# Side-chain changes in a minibinder against a DUF3310 domain-containing protein

The target is a DUF3310 domain-containing protein.

Target sequence: MGGEHYRSPVQHWDYVELNGLRYTEGCATKYATRNRKKHEDPRQDLEKAIHYVEKVQDLYRNGVLLPRSAPVAITPDAFAAANGLTEDEAEVVRLLTFWESDPELTAALNLLRKMIEEVGA

Starting binder sequence: DEKELRKLLKKFVKRPFFRHVKYYLEAIISYTENDDRKKRLKELLKEAEDADEDERLKIFMKMAKIMPESHREALLRFIERFVERERSEEEAER

This is the structural model for those sequences.
Amino acid sequence: MGGEHYRSPVQHWDYVELNGLRYTEGCATKYATRNRKKHEDPRQDLEKAIHYVEKVQDLYRNGVLLPRSAPVAITPDAFAAANGLTEDEAEVVRLLTFWESDPELTAALNLLRKMIEEVGA
Amino acid sequence: DEKELRKLLKKFVKRPFFRHVKYYLEAIISYTENDDRKKRLKELLKEAEDADEDERLKIFMKMAKIMPESHREALLRFIERFVERERSEEEAER
Repeated sequence: MGGEHYRSPVQHWDYVELNGLRYTEGCATKYATRNRKKHEDPRQDLEKAIHYVEKVQDLYRNGVLLPRSAPVAITPDAFAAANGLTEDEAEVVRLLTFWESDPELTAALNLLRKMIEEVGA
Repeated sequence: DEKELRKLLKKFVKRPFFRHVKYYLEAIISYTENDDRKKRLKELLKEAEDADEDERLKIFMKMAKIMPESHREALLRFIERFVERERSEEEAER
């Protein structure tokens, strides 16, 4: 069992569908972790991710969206490893998968904003 | 209450999960309306980033004393959920 160093990449749509993420959570995690090789500047994608997290937070504050209670089929750590995510990207995914409170969504927003600031570094 | 908070925080300061608590605390602090309290909490969190594990625990306990009771309760609940999730993940990996 220890000789296998690669698994097939866990695709983002597998993560969303198998874990039961809702549309807004799926979009937020998609844009937060999209392959930067397609863009010279990931800032546009990170801004889209922020938009979707703000929508999750708005829906939660208005009582429309409740936190998910379903167990995950694919852990955030497994998804992060399969896709080579940075620590910050992995944390955003974890927050959007397991959030149960408003400050957890704010934490995701603050982290995404930090990531935007670091793009020019 | 304080004893239970200390017990839970000891798990976090010794594990590589400090950043999870840091990001949550930053969010909670941003909700603090009193400017002096907010500033003090931000300063303490900065000190905790540079501190070793023993000093970090002391700093987190100071922060818990300063923050409003509702924020302290929210922090406790967050940490308890995180610890329980880590335990469940360890069992699944067996």

All structures and binding outcomes described here are computed, and none has been tested by experiment.

## Helices 2 and 5 at the target's acidic surface

Round 1 makes the change H20D in helix 2 of the starting binder, the first template, and predicted binding is greatly reduced. In the template, H20 hydrogen-bonds to target E91 and rests against R94, whereas the variant cannot be placed reliably on the target. Aspartate probably fares poorly because it brings a negative charge next to E91.

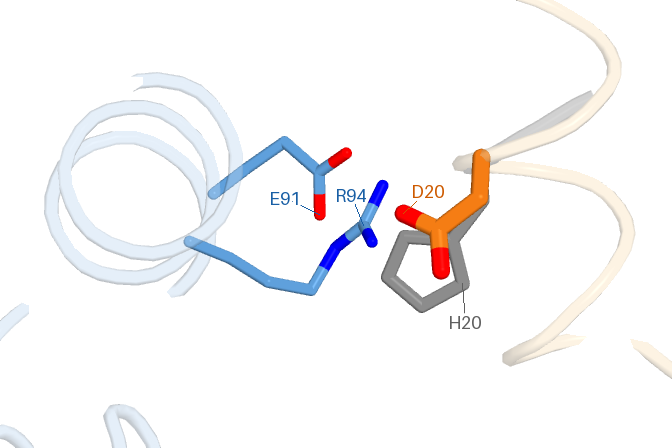
H20D near target E91 and R94, overlaid on the template's pose, with the old side chain gray, the new one orange and target residues blue. Only one of the repeated predictions is pictured each time, with dashes for its possible hydrogen bonds; the discussion ignores those that don't recur across predictions.

Round 2 introduces R85M in helix 5, which is predicted to weaken binding sharply. Binder R85 lies against target F98, and with methionine no dependable pose emerges. Methionine could in principle cover an aromatic ring too, so arginine's charge or flat guanidinium group may matter here.

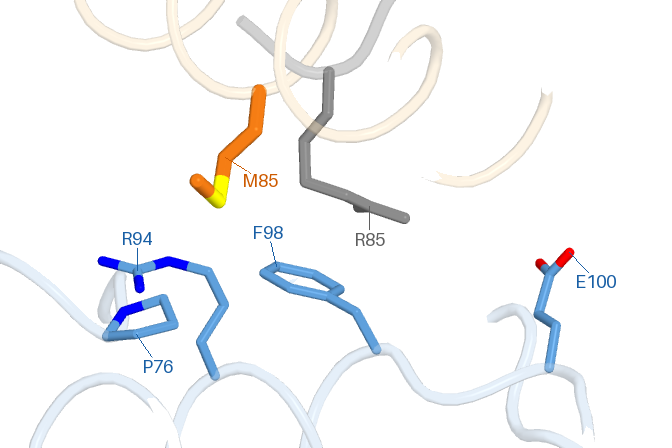
R85M with target P76, R94, F98 and E100.

Round 3 combines Y23R, F78W and R81Y, and is expected to reduce affinity substantially. In the template, Y23 hydrogen-bonds to target D88 and touches E91 and L111, F78 meets E104, and R81 forms salt bridges with E100 and E104. The variant's placement is uncertain. Tyrosine cannot replace those salt bridges, but the three changes cannot be judged separately here.

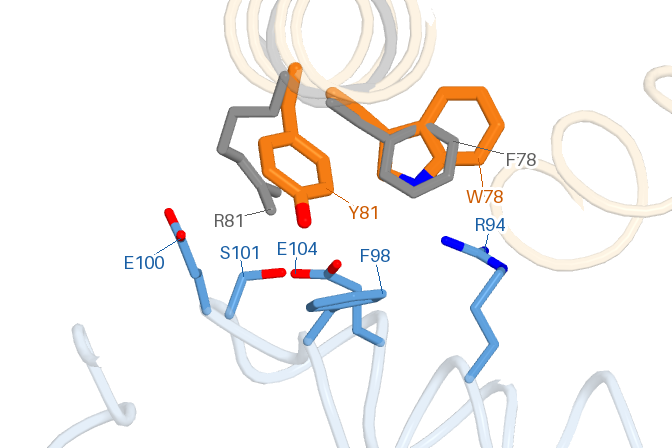
R81Y and F78W overlaid on the template's pose, with target R94, F98, E100, S101 and E104.

In round 4, R19K, Y24R and F82T together are predicted to impair binding severely. Binder R19 only grazes target E87 and E91, while Y24 covers P103 and E104, and F82 leans on R94. No convincing complex results. Removing two aromatic rings from the interface is a plausible cause, though neither change is isolated.

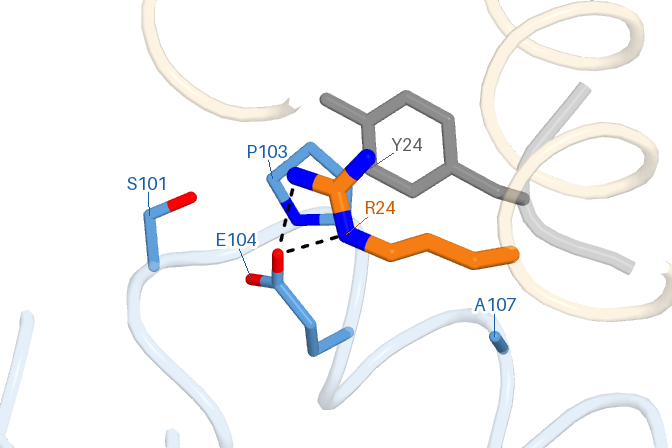
Y24R with target S101, P103, E104 and A107.

Round 5 tests Y23R alone, and predicted binding again falls steeply. The tyrosine's contacts with target D88, E91 and L111 give way to an unresolved pose. Despite the acidic neighbours, the site seems to want a nonpolar surface against L111. This change could by itself account for round 3, leaving F78W and R81Y undecided.

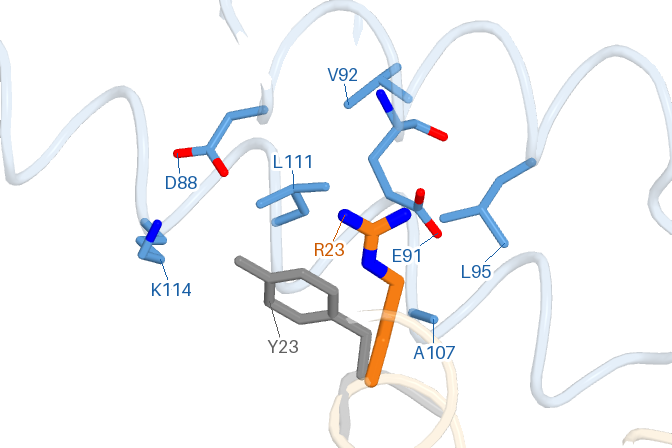
Y23R overlaid on the template's pose, with target D88, E91, V92, L95, A107, L111 and K114.

## Helix 2 around positions 19 to 21

Round 6 makes the change V21L, which is predicted to strengthen binding greatly, and this variant becomes the template. Neither valine nor leucine at this position keeps a steady contact with the target. Elsewhere, binder E86 gains a salt bridge with target R94, and binder E89 comes to rest on F98. The effect appears indirect: leucine favors helices more than valine does and may settle the binder's own packing.

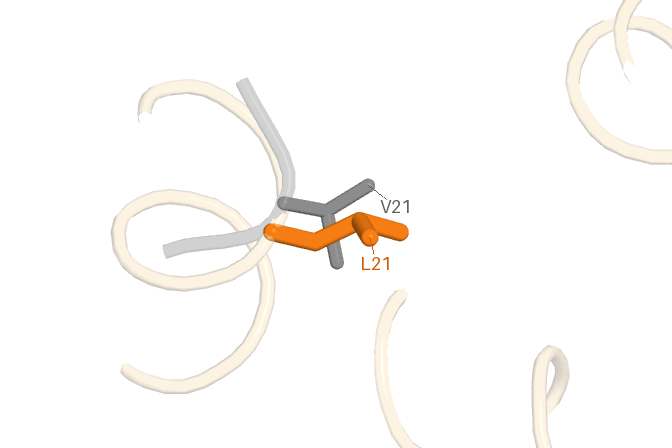
V21L, with no target residue near enough to be drawn.

Round 7 brings together R19Y, H20Y and F78N, and predicted binding is much reduced. In the current template, R19 forms a salt bridge with target E87, H20 hydrogen-bonds to E91, and F78 lies against E104. The variant has no trustworthy pose. It gives up a positive charge, a compact hydrogen-bonding ring and a broad nonpolar face, any of which might matter.

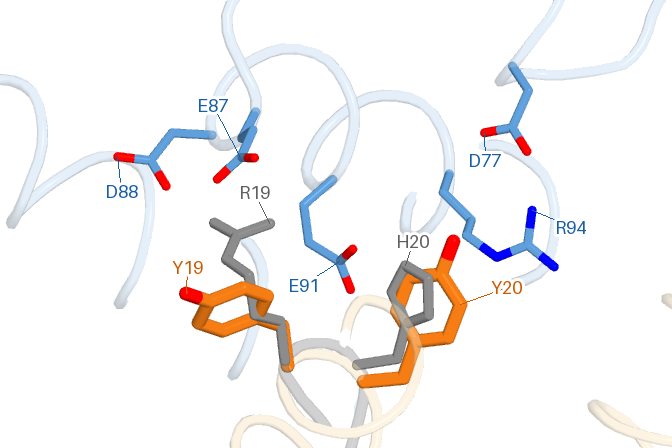
H20Y and R19Y overlaid on the template's pose, with target D77, E87, D88, E91 and R94.

## Helix 2 along the target surface from D102 to L111

Round 8 combines Y31F, F82Y and E93I, which is expected to reduce affinity considerably. Binder Y31 hydrogen-bonds to target T106 and to both the side chain and backbone of D102. Phenylalanine stays against D102, P103 and T106 but loses those bonds. Y82 meets target R94 as F82 does, I93 loses a marginal contact with T75, and binder E89 leaves F98. Keeping the ring at 31 without its hydroxyl may be costly, though the other changes could contribute.

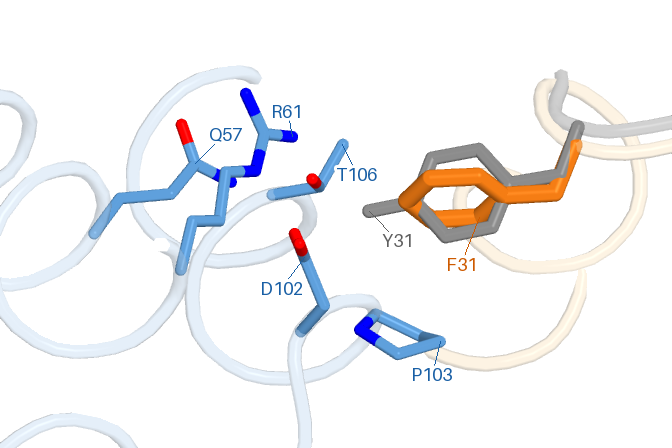
Y31F with target Q57, R61, D102, P103 and T106.

In round 9, Y31L is predicted to improve binding and is carried forward. Leucine also gives up the tyrosine's hydrogen bonds while nestling against target D102, P103 and T106. Binder S30 gains a hydrogen bond to N110, and E89 moves off F98. The tyrosine's bonds are therefore dispensable, and a smaller aliphatic side chain may let the helix sit more closely.

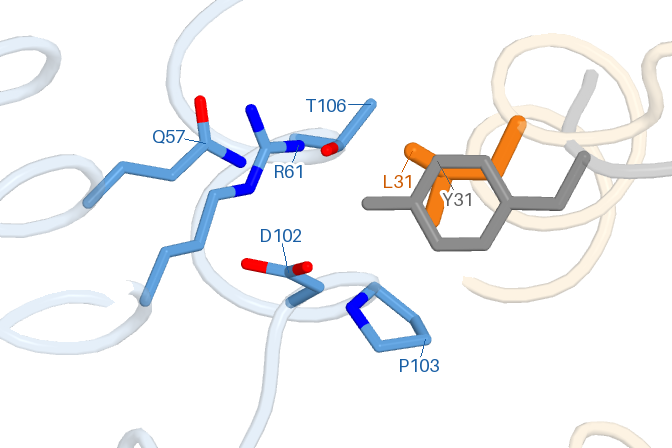
Y31L with target Q57, R61, D102, P103 and T106.

Round 10 introduces Y23I, S30D and A74Q, a set expected to enhance affinity, and all three enter the template. I23 loses the hydrogen bond to target D88 but stays against E91 and L111, consistent with a nonpolar preference there. D30 keeps the hydrogen bond to N110. In helix 5, Q74 reaches target S101 and P103, where alanine has no lasting contact. Binder R19 trades a salt bridge with E91 for one with D88, R77 meets E100, and E89 meets T75. The gain cannot be assigned to any one change.

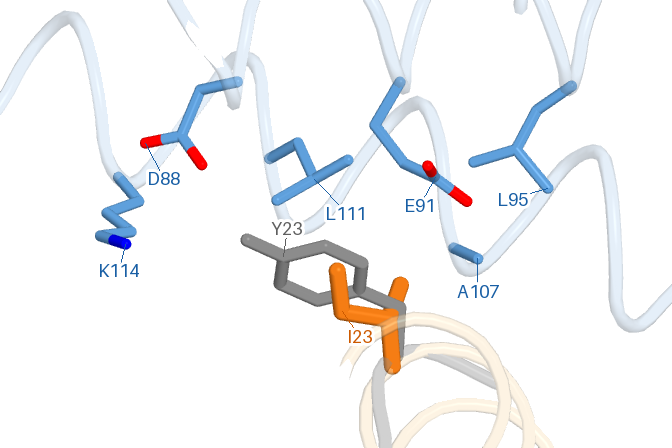
Y23I with target D88, E91, L95, A107, L111 and K114.

## The surface around target E87, E91 and R94

Round 11 makes the change E86M in helix 5. Predicted binding is essentially unchanged, and the template keeps E86. The glutamate forms a salt bridge with target R94 but also sits near the like-charged D77, whereas methionine makes no persistent contact. Binder H20 loses its packing against E91, and R85 is no longer close to R94. The lost attractions and relieved repulsions may roughly cancel.

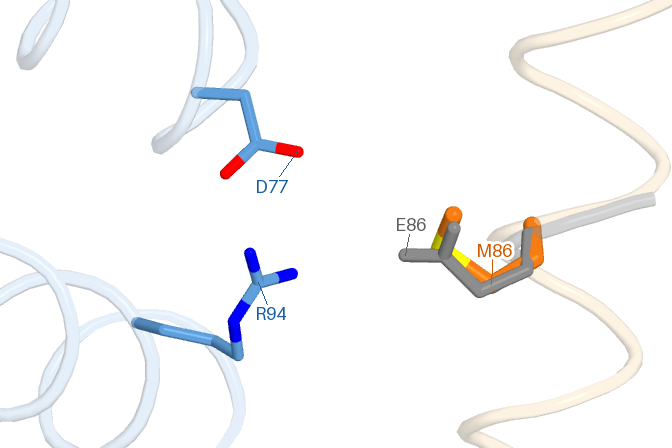
E86M with target D77 and R94.

With R19Y, Y24W and F78R in round 12, predicted binding is strongly reduced. Y19 replaces salt bridges to target E87 and D88 with hydrogen bonds to the E87 backbone and D88. W24 hydrogen-bonds to E91 but no longer covers P103 and E104, and R78 adds a salt bridge with E104. Binder I23 gains contact with A107, but both it and H20 lose packing against E91, and R77 leaves E100. The new polar bonds apparently do not repay the lost packing and charge pairs.

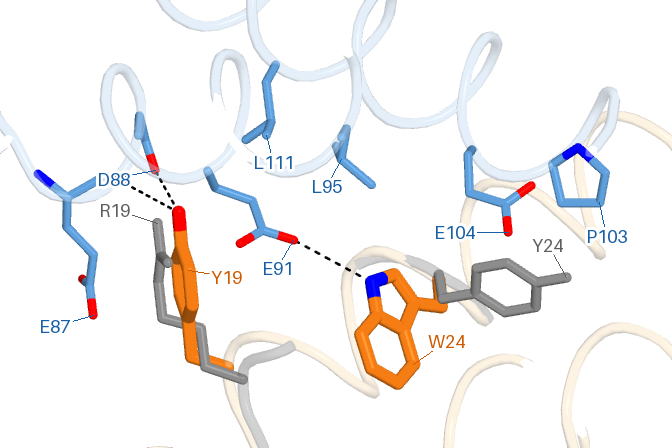
R19Y and Y24W with target E87, D88, E91, L95, P103, E104 and L111.

Round 13 combines H20F, R81K and F82M, and is predicted to weaken binding markedly. F20 touches target E87 and E91 but cannot make histidine's hydrogen bond. K81 keeps the salt bridge to E100 and bonds to the F98 backbone, while M82 leaves R94 and only brushes E91. Binder R19 also loses E87 and approaches the like-charged K114. Disruption around E91 and R94 is a likely cause, although no single change is isolated.

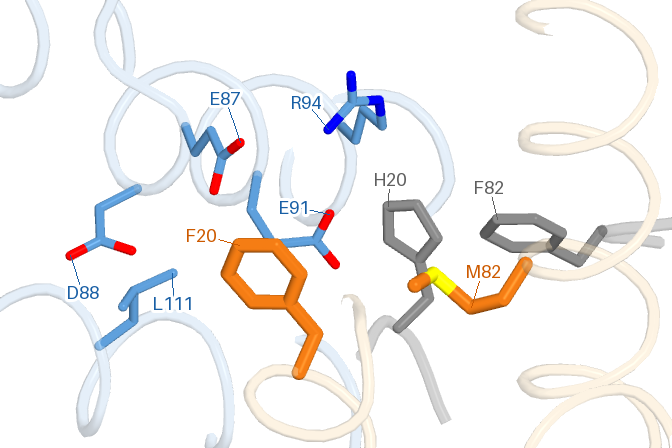
H20F and F82M with target E87, D88, E91, R94 and L111.

## The patch from target F98 to T106

Round 14 tests L31F, which is predicted to impair binding greatly. Phenylalanine touches the same target residues as leucine: D102, P103 and T106. However, binder Y24 and Q74 both lose P103, R77 loses E100, and R19 nears target K114. R81 gains bonds to the F98 backbone and E104, yet these do not compensate. The bulkier ring probably shifts the binder out of its fit around P103.

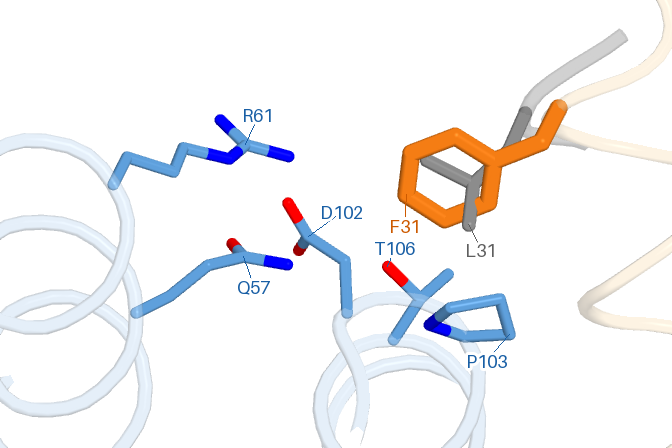
L31F with target Q57, R61, D102, P103 and T106.

In round 15, L31V, Q74D and E86Q are expected to reduce affinity by a wide margin. V31 reaches only target T106, losing D102 and P103. D74 loses S101 and scarcely meets P103, Q86 has no stable contact, and binder R77 leaves E100. Given round 11, losing the salt bridge at 86 is an unlikely cause. Shorter side chains around P103 and a new negative charge near an acidic patch are more plausible.

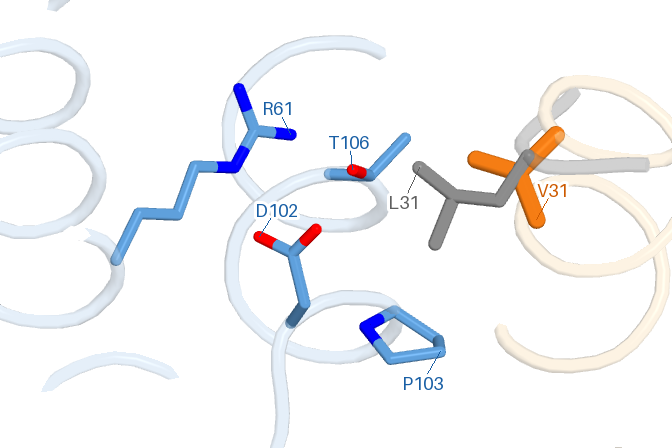
L31V with target R61, D102, P103 and T106.

Round 16 makes the change R85Y, and predicted binding is reduced. Tyrosine still lies on target F98 and removes the like-charge approach to R94, but binder H20 loses packing against E91 and R77 loses E100. The local contacts do not explain the drop. As with R85M, the missing positive charge may matter on this largely acidic surface.

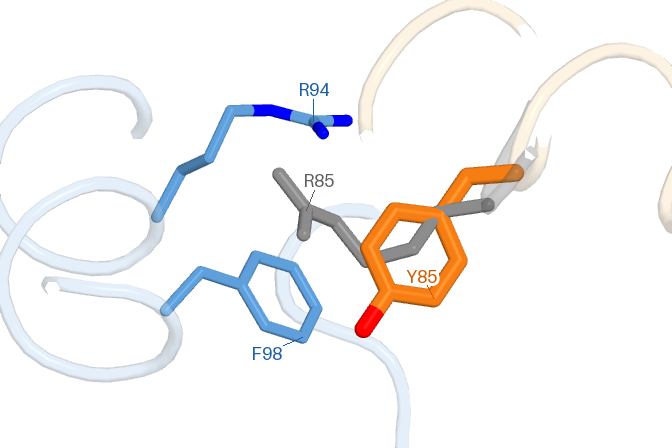
R85Y with target R94 and F98.

## What the target asks of a binder

The best design is the round 10 template, carrying V21L, Y23I, S30D, Y31L and A74Q. Its interface is modelled with confidence, and its predicted binding is far better than that of the starting binder.

Best binder sequence: DEKELRKLLKKFVKRPFFRHLKIYLEAIIDLTENDDRKKRLKELLKEAEDADEDERLKIFMKMAKIMPESHREQLLRFIERFVERERSEEEAER

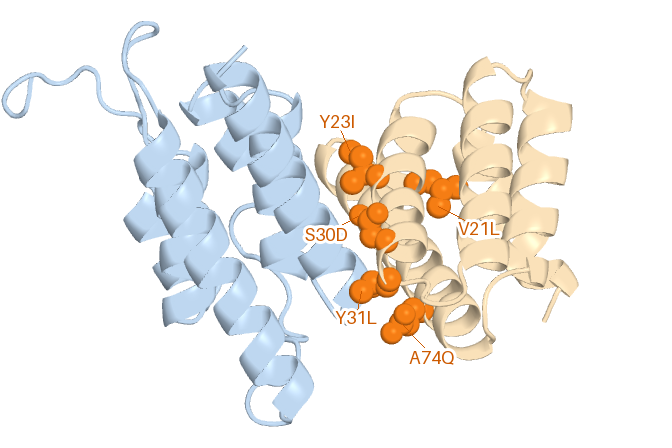
The whole final complex, with the target pale blue, the binder pale orange and side chains that differ from the start as orange spheres.

The predictions favor close packing around target P103, supplied by binder Y24, A27, I28, L31 and Q74. Position 31 does best with leucine, which seems to fit better than an aromatic ring or the shorter valine. Position 23 suits an uncharged, largely nonpolar side chain against target L111, and D30 offers a hydrogen bond to N110. Leucine is favored over valine at 21, despite making no steady target contact.

Along the acidic surface, the favored design pairs binder R19 with target E87 and D88, H20 with E91, and R77 and R81 with E100. Binder F78, F82 and R85 cover target E104, R94 and F98, respectively. Support for R19, Y24, F78, R81 and F82 comes only from combined changes, while position 86 tolerates methionine.

The predictions most clearly disfavor aspartate at 20, arginine at 23, phenylalanine at 31, and methionine or tyrosine at 85. They also argue against adding hydrogen bonds or salt bridges at the expense of existing packing.